# Shaping a minibinder against a HicB-like antitoxin

An exposed strand edge poses a mixed chemical problem. Its backbone groups need new hydrogen-bond partners once water is displaced, while the surrounding side chains need partners of suitable shape and charge. At this site, those include a tryptophan, a partly nonpolar helix face and scattered acidic residues. The target is a HicB-like antitoxin of toxin-antitoxin system domain-containing protein from Lactobacillaceae, and the sequence may represent one domain of it.

Target sequence: MTIVTYPIILHPETIGGYSVEVPDIAGGSWTQGETVGEAIAMAQDLIGTVLQNEEEFPEPTPITNLELREDDFSAFANVDLGEFRKTHATTDQPET

Starting minibinder, 93 residues: SKVFKKIFKFQRRLKKVLKKLLPGIKKIGIHAVIYDSEVEKVLDEIDEDELIEKIVKKVIKAVKKNPNYHYVIFPVKNKKGKVVGEFYIIASN

Computed backbone of the complex, before any changes:
Amino acid sequence: MTIVTYPIILHPETIGGYSVEVPDIAGGSWTQGETVGEAIAMAQDLIGTVLQNEEEFPEPTPITNLELREDDFSAFANVDLGEFRKTHATTDQPET
Amino acid sequence: SKVFKKIFKFQRRLKKVLKKLLPGIKKIGIHAVIYDSEVEKVLDEIDEDELIEKIVKKVIKAVKKNPNYHYVIFPVKNKKGKVVGEFYIIASN
Repeated sequence: MTIVTYPIILHPETIGGYSVEVPDIAGGSWTQGETVGEAIAMAQDLIGTVLQNEEEFPEPTPITNLELREDDFSAFANVDLGEFRKTHATTDQPET
Repeated sequence: SKVFKKIFKFQRRLKKVLKKLLPGIKKIGIHAVIYDSEVEKVLDEIDEDELIEKIVKKVIKAVKKNPNYHYVIFPVKNKKGKVVGEFYIIASN
């Protein structure tokens, strides 16, 4: 069982919804959701997707060290990689 | 910055198109990874409608082959063929 936790940055967008930055994944990665709940779920999906084939994981940035802009807020994205790999092992990989 | 707003709008637009074409899928996620700052210039020069069409074709083909597929990785390349970013398109139950 491998559980990873990364801080994420949520930015409310003026046109609605949230953009989400995951600063520690792939040197910076981005997703989005229509609600806070969906945005966090998308960040978990991003983390799991990128890390599912990795044996070493990046060190999480301490949440207090995040650079937040006005209206941004932070949260933790917790991912059970063992469970993530199980639910994605039955899916064909891209390319054909 | 300007590139992040463009990526957000693209992600949202692509997700809407895929939800319409794949109504039985519970989760559709569009994630972006940036490897090189050149990606902004490449995305400014790409025909967005053509890019969406290419991605949609790949996703539909994958779902027809396996209805429970999880993701497609679509590289963004500069004119020299260097991958400067990637889109991950997730569709799952």

All structures here are computed, and the effects on binding are predictions that no experiment has tested.

In the starting model, the binder's first strand pairs with the target strand carrying Trp30 and Thr31. Its first helix lies across the target's sheet, while its other strands meet a target helix and the C-terminal tail. Each variant is compared with the parent, meaning the best design so far. Residues belong to the binder unless marked as the target's.

## The paired strand and its surroundings

The first variant combines His31 to Lys with Asn68 to Phe. His31, in the first strand, hydrogen-bonds to target Thr31 and Asp45 and rests against target Met42 and Leu46, while the loop residue Asn68 has no stable partner. The predicted effect is strongly negative, and the variant cannot be placed reliably on the target. A flexible lysine may be unable to reproduce the ring's fit, though the phenylalanine could also contribute.

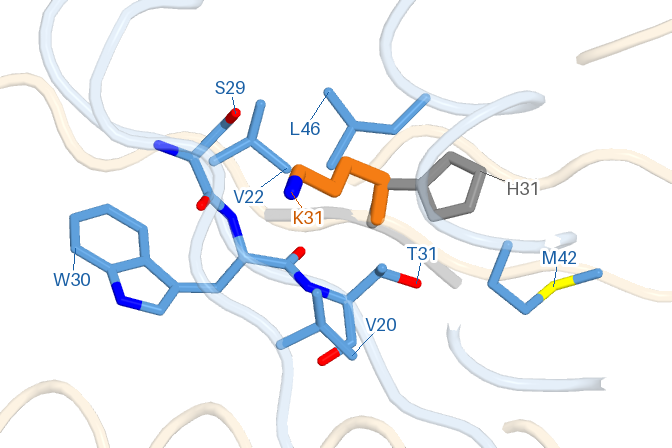
His31 to Lys is overlaid on the parent's pose, with the old side chain gray, the new one orange and target residues including Thr31, Met42 and Leu46 blue. Throughout, dashed lines are the polar contacts of just the one model drawn; the discussion ignores those that don't recur across predictions.

Next door, Ile30 to Arg changes a residue whose backbone hydrogen-bonds to target Thr31. This has a large negative predicted effect. The backbone bond survives and arginine settles against target Gln32, but Gln11 loses target Trp30 and Gln32, and Lys9 leaves target Ile15. The longer side chain probably crowds the place where the binder's helix docks.

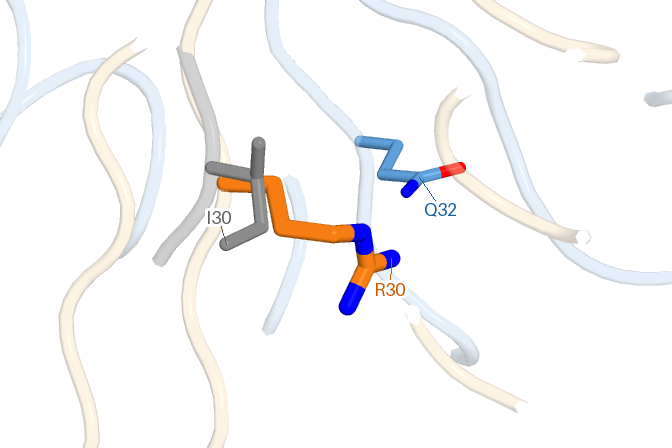
Ile30 to Arg is shown beside target Gln32.

Lys5 to Tyr comes with Tyr88 to Ile. Lys5, in the first helix, makes no lasting contact, whereas Tyr88 in the third strand covers target Thr49 and Val50. The predicted effect is about neutral, and the parent stays. Tyr5 reaches target Glu13 and Ile15, while Ile88 only grazes target Leu46 and Val50, so a gain in one place may offset a loss in the other.

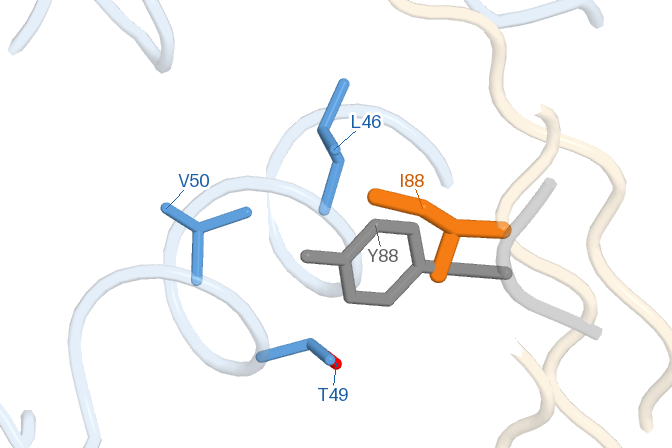
Tyr88 to Ile is shown with target Leu46, Thr49 and Val50.

Another variant joins Arg12 to Lys, Lys15 to Arg and His31 to Arg. In the first helix, Arg12 bonds to the backbone of target Ile15 and Gly16 and forms a salt bridge with target Glu34, while Lys15 pairs with target Glu38. His31 sits between the target's strand and helix. The prediction is strongly negative, with no dependable docking arrangement. Lysine keeps arginine's charge but not its hydrogen-bond geometry, and arginine may be too long for position 31, but these causes cannot be separated.

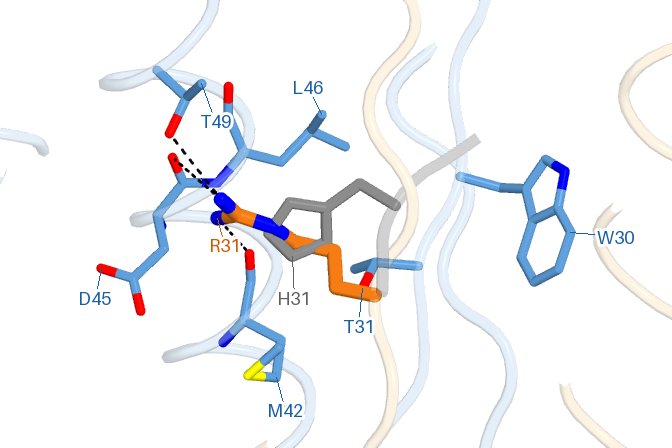
His31 to Arg appears among target Thr31, Met42, Asp45 and Leu46.

## The second strand and the flanking contacts

His70 to Ser alters a second-strand residue that just brushes target Thr91. Its predicted effect is negative. Serine lies at the fringe of target Asp92, Tyr69 gains a hydrogen bond to target Gln52, and Val72 meets target Glu95. However, His31 loses its bond to target Asp45, which suggests that a small shift at the edge can disturb the center.

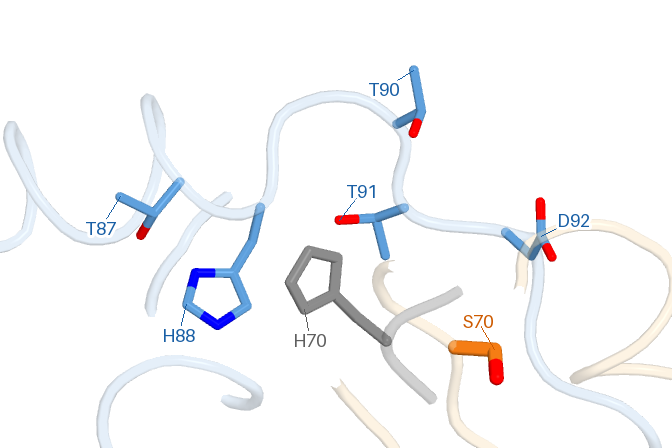
His70 to Ser is shown near target His88, Thr91 and Asp92.

His31 to Glu, His70 to Thr and Tyr88 to Glu together change residues that touch target Asp45, Thr91 and Thr49, respectively. Here the predicted effect is large and negative, and no trustworthy complex emerges. A carboxylate at position 31 would plausibly repel target Asp45, and another at position 88 would poorly match the nonpolar target Val50.

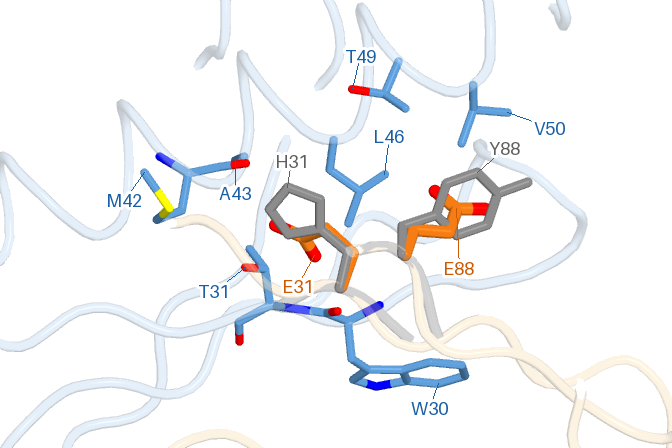
His31 to Glu and Tyr88 to Glu are overlaid on the parent's pose near target Thr31, Met42, Leu46, Thr49 and Val50.

The next combination is Phe8 to Leu, His70 to Asn and Tyr71 to Glu. Phe8 projects from the first helix onto target Glu13, Ile15, Ser19 and Gln32. Beside the lightly engaged His70, Tyr71 leans on target Thr49 and Pro94. The predicted effect is strongly negative, leaving the binder's position uncertain. Losing aromatic packing in separate regions at once is a likely cause.

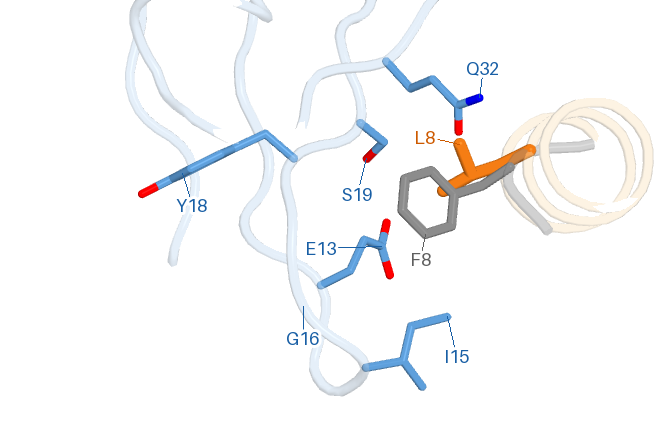
Phe8 to Leu is shown with target Glu13, Ile15, Ser19 and Gln32.

His70 to Asn and Tyr71 to Glu are also tried with Tyr69 to Glu, which removes a ring lying against target Thr91. This set is negative in the prediction. Glu69 skims target His88, Glu71 skims target Thr49 and Gln52, and Asn70 has no regular partner. Ile34 gains backbone bonds to target Gly27 and Gly28, apparently without making up for the lost packing and the extra negative charge near an acidic tail.

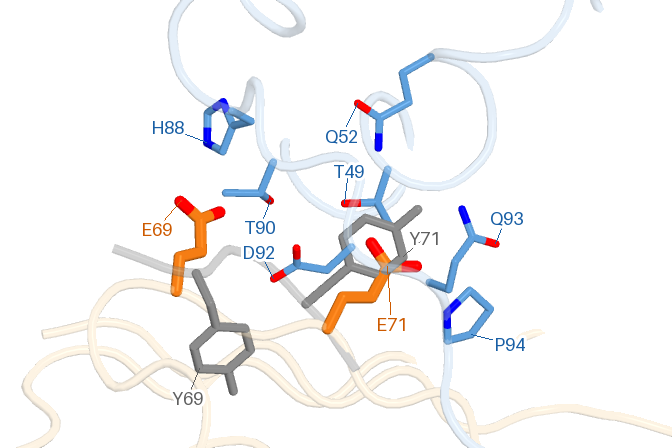
Tyr69 to Glu and Tyr71 to Glu appear with target Thr49, Gln52, His88 and Pro94.

## Across the binder's sheet and helices

Lys15 to Asn is paired with Ile28 to Phe. Lys15 forms the salt bridge to target Glu38, and Ile28 in the first strand has marginal contact with target Met42. The predicted effect is negative. Asn15 loses touch with the target, Phe28 packs no more extensively than isoleucine, and Lys27 loses its salt bridge to target Asp45. Weaker charge pairing may outweigh the contacts gained elsewhere.

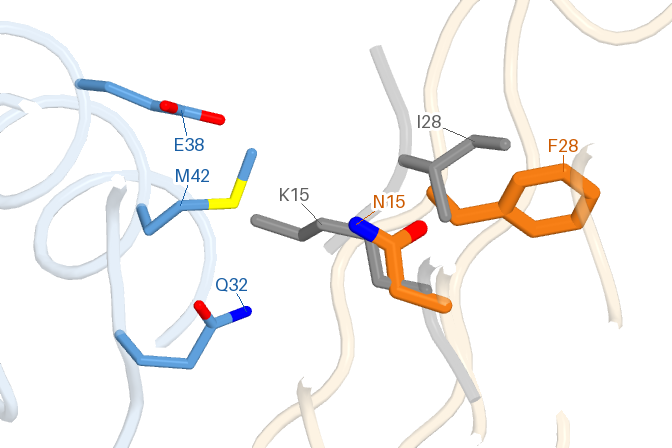
Lys15 to Asn and Ile28 to Phe are shown with target Gln32, Glu38 and Met42.

Gly29 to Arg, Ile34 to Leu and Tyr71 to Lys all fall in the sheet. Gly29 hardly reaches target Met42, Ile34 rests on target Trp30, and Tyr71 contacts target Thr49 and Pro94. The predicted effect is strongly positive, and all three replacements enter the parent.

Arg29 lies along target Met42 and forms a salt bridge with target Asp45. Leu34 keeps the tryptophan contact and pairs its backbone with target Gly27 and Gly28, while Lys71 bridges to target Asp92. Some first-helix contacts are lost. Better charge matching and longer strand pairing are reasonable explanations, although no single replacement can take the credit.

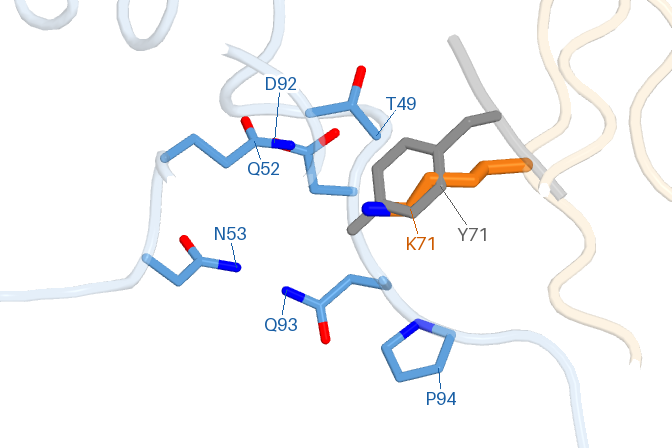
Tyr71 to Lys is shown near target Thr49, Asp92 and Pro94.

On this parent, Phe8 to Asn accompanies Ala62 to His and Ile90 to Leu. Phe8 occupies its patch around target Ile15 and Gln32, Ala62 in the third helix touches target Glu95, and Ile90 in the third strand grazes target Asp45 and Thr49. A large negative effect is predicted. Asn8 hydrogen-bonds to target Glu13 and Ser19 but gives up the ring's packing, His62 has no consistent contact, and Leu90 remains peripheral. The new polar bonds, which compete with water, probably cannot repay the lost burial.

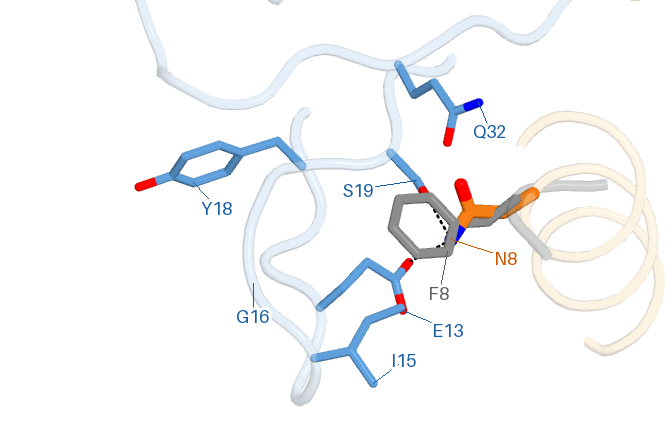
Phe8 to Asn appears among target Glu13, Ile15, Ser19 and Gln32.

Ile7 to Leu and His70 to Ala change a first-helix residue lying on target Trp30 and a strand residue that now lacks a stable partner. The predicted effect is positive, and both are carried forward. Leu7 still meets the tryptophan and Ala70 stays clear of the target, while Phe4 gains target Glu21 and Phe8 shifts toward target Gly17 and Tyr18. These contacts do not clearly explain the gain, though leucine's greater preference for helices may help.

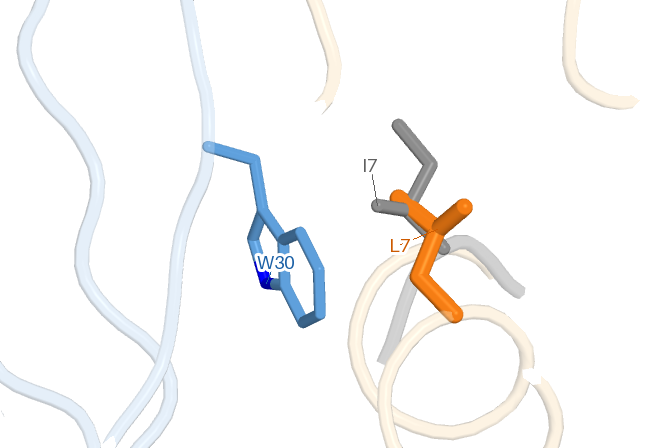
Ile7 to Leu is shown against target Trp30.

Lys71 to Pro replaces a residue that, in this parent, touches target Pro94 and shares a backbone hydrogen bond with target Glu95. The prediction is essentially unchanged, so lysine stays. Proline preserves both interactions, and Lys61 gains a salt bridge to target Glu95. The lysine side chain therefore seems dispensable in this setting.

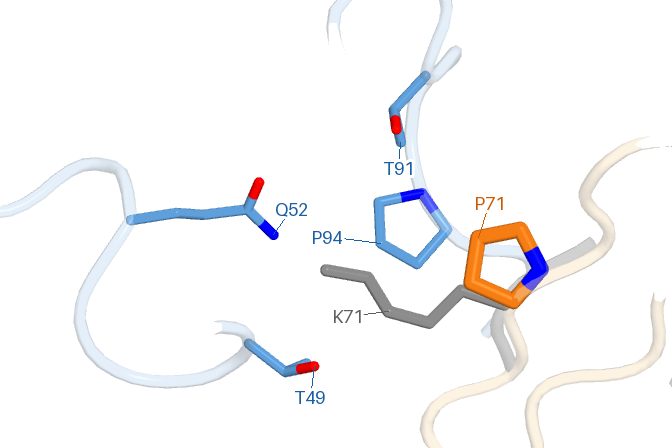
Lys71 to Pro is shown with target Thr49, Gln52, Thr91 and Pro94.

## The helix over the target's sheet

Phe4 to Leu and Gln11 to Leu both alter the first helix. Phe4 contacts target Glu21 and Trp30, while Gln11 lies against target Trp30 and hydrogen-bonds to target Gln32. Together they have a strongly negative predicted effect. Leu4 retains only the tryptophan, Leu11 scarcely reaches target Gln32, and Phe8 and Ala32 lose their packing against target Trp30. Leucine's inability to form a side-chain hydrogen bond may account for part of the loss.

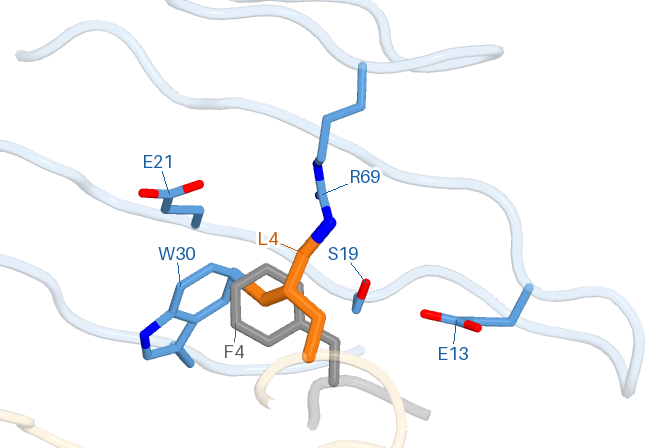
Phe4 to Leu appears near target Glu13, Ser19, Glu21 and Trp30.

Leu7 to Val, Phe8 to Lys and Gln11 to His rework the same face. All three old residues touch target Trp30, with Phe8 spreading toward target Ile15 and Tyr18 and Gln11 bonding to target Gln32. The predicted effect is large and negative. Each new residue still reaches the tryptophan, and Lys8 pairs with target Glu13, but the broad ring contact disappears, as do the Gln11 bond and the Arg12 salt bridge to target Glu34. A new charge pair seems a poor trade for this network.

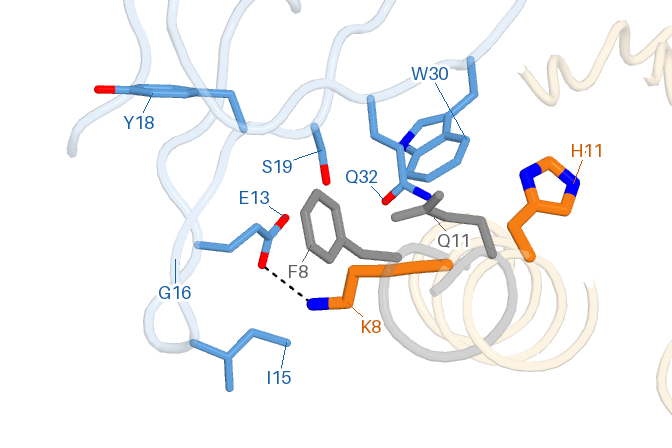
Phe8 to Lys and Gln11 to His are shown with target Glu13, Ile15, Trp30 and Gln32.

Phe4 to Arg, on its own, replaces the ring lying against target Glu21 and Trp30. Its predicted effect is positive, and this variant becomes the parent. Arg4 still packs against target Trp30, and it also touches target Ser19, hydrogen-bonds to target His11 and forms a salt bridge with target Glu13. Phe8 loses some packing but regains a backbone bond to target Gln32. Arginine probably suits this spot because it can cover the tryptophan while its charged end engages the polar rim.

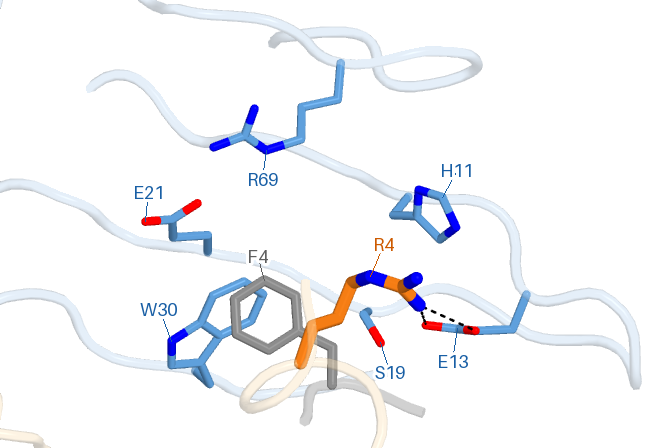
Phe4 to Arg is shown among target His11, Glu13, Ser19 and Trp30.

## Around target Thr31 and Gln32

His31 to Asn changes the residue that bonds to target Thr31 and Asp45 while fitting against target Met42 and Leu46. The prediction is strongly negative. Asparagine keeps both hydrogen-bond partners but packs only against target Leu46, and farther away Arg4 switches its salt bridge from target Glu13 to target Glu21. This isolated replacement suggests that the histidine's shape matters along with its polarity.

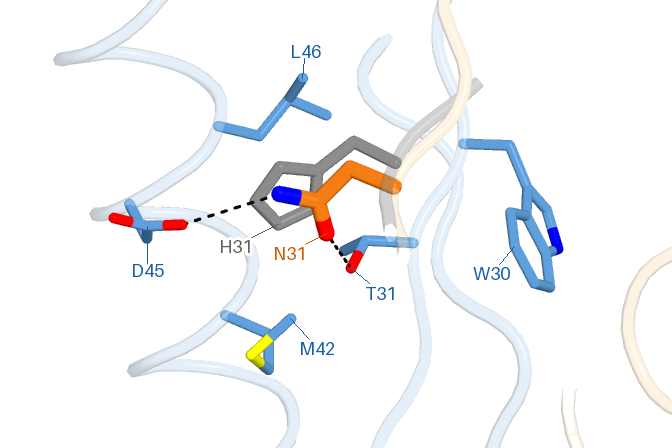
His31 to Asn appears with target Thr31, Met42, Asp45 and Leu46.

Phe8 to Tyr adds a hydroxyl to the ring resting on target Glu13, Ile15 and Gln32. The predicted effect is roughly neutral, and phenylalanine is retained. Tyrosine keeps that packing, extends to target Tyr18 and Ser19, and bonds to the backbone of target Gly16, while Gln11 loses its bond to target Gln32. The site appears to accept either ring, with polar gains and losses perhaps cancelling.

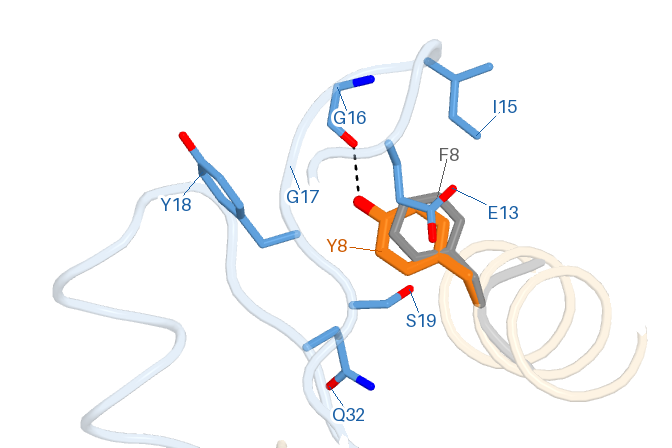
Phe8 to Tyr is shown with target Glu13, Ile15, Gly16, Tyr18 and Gln32.

Arg12 to Ile, Ile30 to Gln and His31 to Asn affect the salt bridge to target Glu34 and the strand residues bonded to target Thr31. Their predicted effect is strongly negative, and the model gives no reliable placement. Asn31 is already costly alone, so the roles of the other replacements remain unclear.

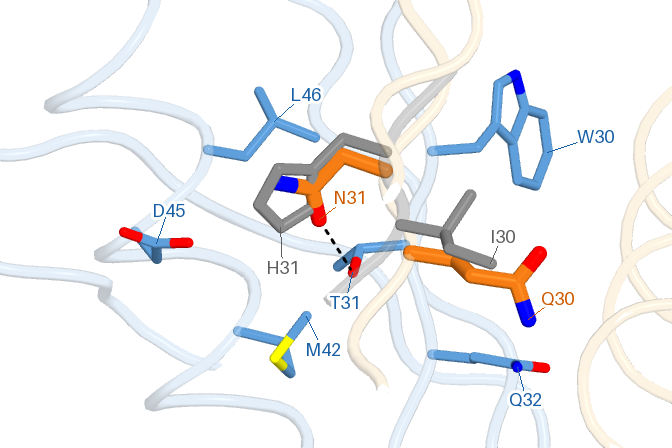
His31 to Asn and Ile30 to Gln appear near target Thr31, Gln32, Met42 and Asp45.

## The whole interface

The best design overall carries Phe4 to Arg, Ile7 to Leu, Gly29 to Arg, Ile34 to Leu, His70 to Ala and Tyr71 to Lys. Relative to the start, the predicted effect is strongly positive, and the interface is modeled with confidence.

Final sequence: SKVRKKLFKFQRRLKKVLKKLLPGIKKIRIHAVLYDSEVEKVLDEIDEDELIEKIVKKVIKAVKKNPNYAKVIFPVKNKKGKVVGEFYIIASN

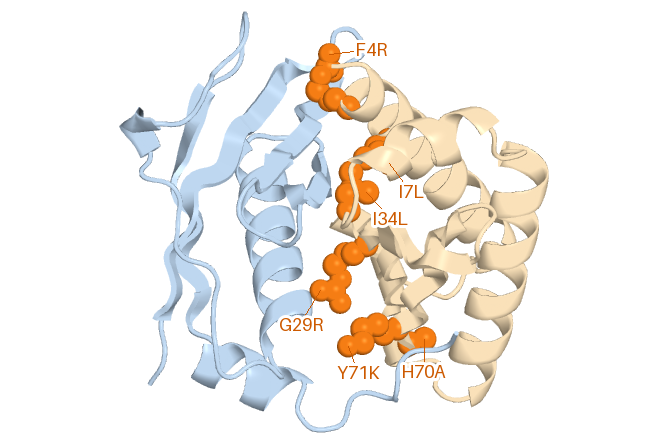
The final complex has the target in pale blue and the binder in pale orange, with side chains that differ from the start as orange spheres.

The predictions favor a binder whose first strand pairs with the target from Gly27 to Thr31, using the backbone at binder positions 30, 32 and 34. Histidine at 31 is the clearest side-chain preference, combining hydrogen bonds with packing against the target helix. Isoleucine is preferred to arginine at 30, while Arg29, introduced as part of a group, complements target Asp45.

On the first helix, the models favor arginine at 4 and an aromatic ring at 8. They also support keeping Leu7 on target Trp30, Gln11 bonded to target Gln32 and Arg12 paired with target Glu34, though that evidence comes from combined replacements. Toward the periphery, Tyr88 covers target Thr49 and Val50 but may be replaceable, and position 71 accepts lysine or proline.

The predictions argue against acidic side chains facing the target's acidic helix and tail, and against giving up a well-fitted ring at 8 or 31 for a charge or a hydrogen bond. Positive charge appears most useful where it reaches a target carboxylate and leaves the central packing intact.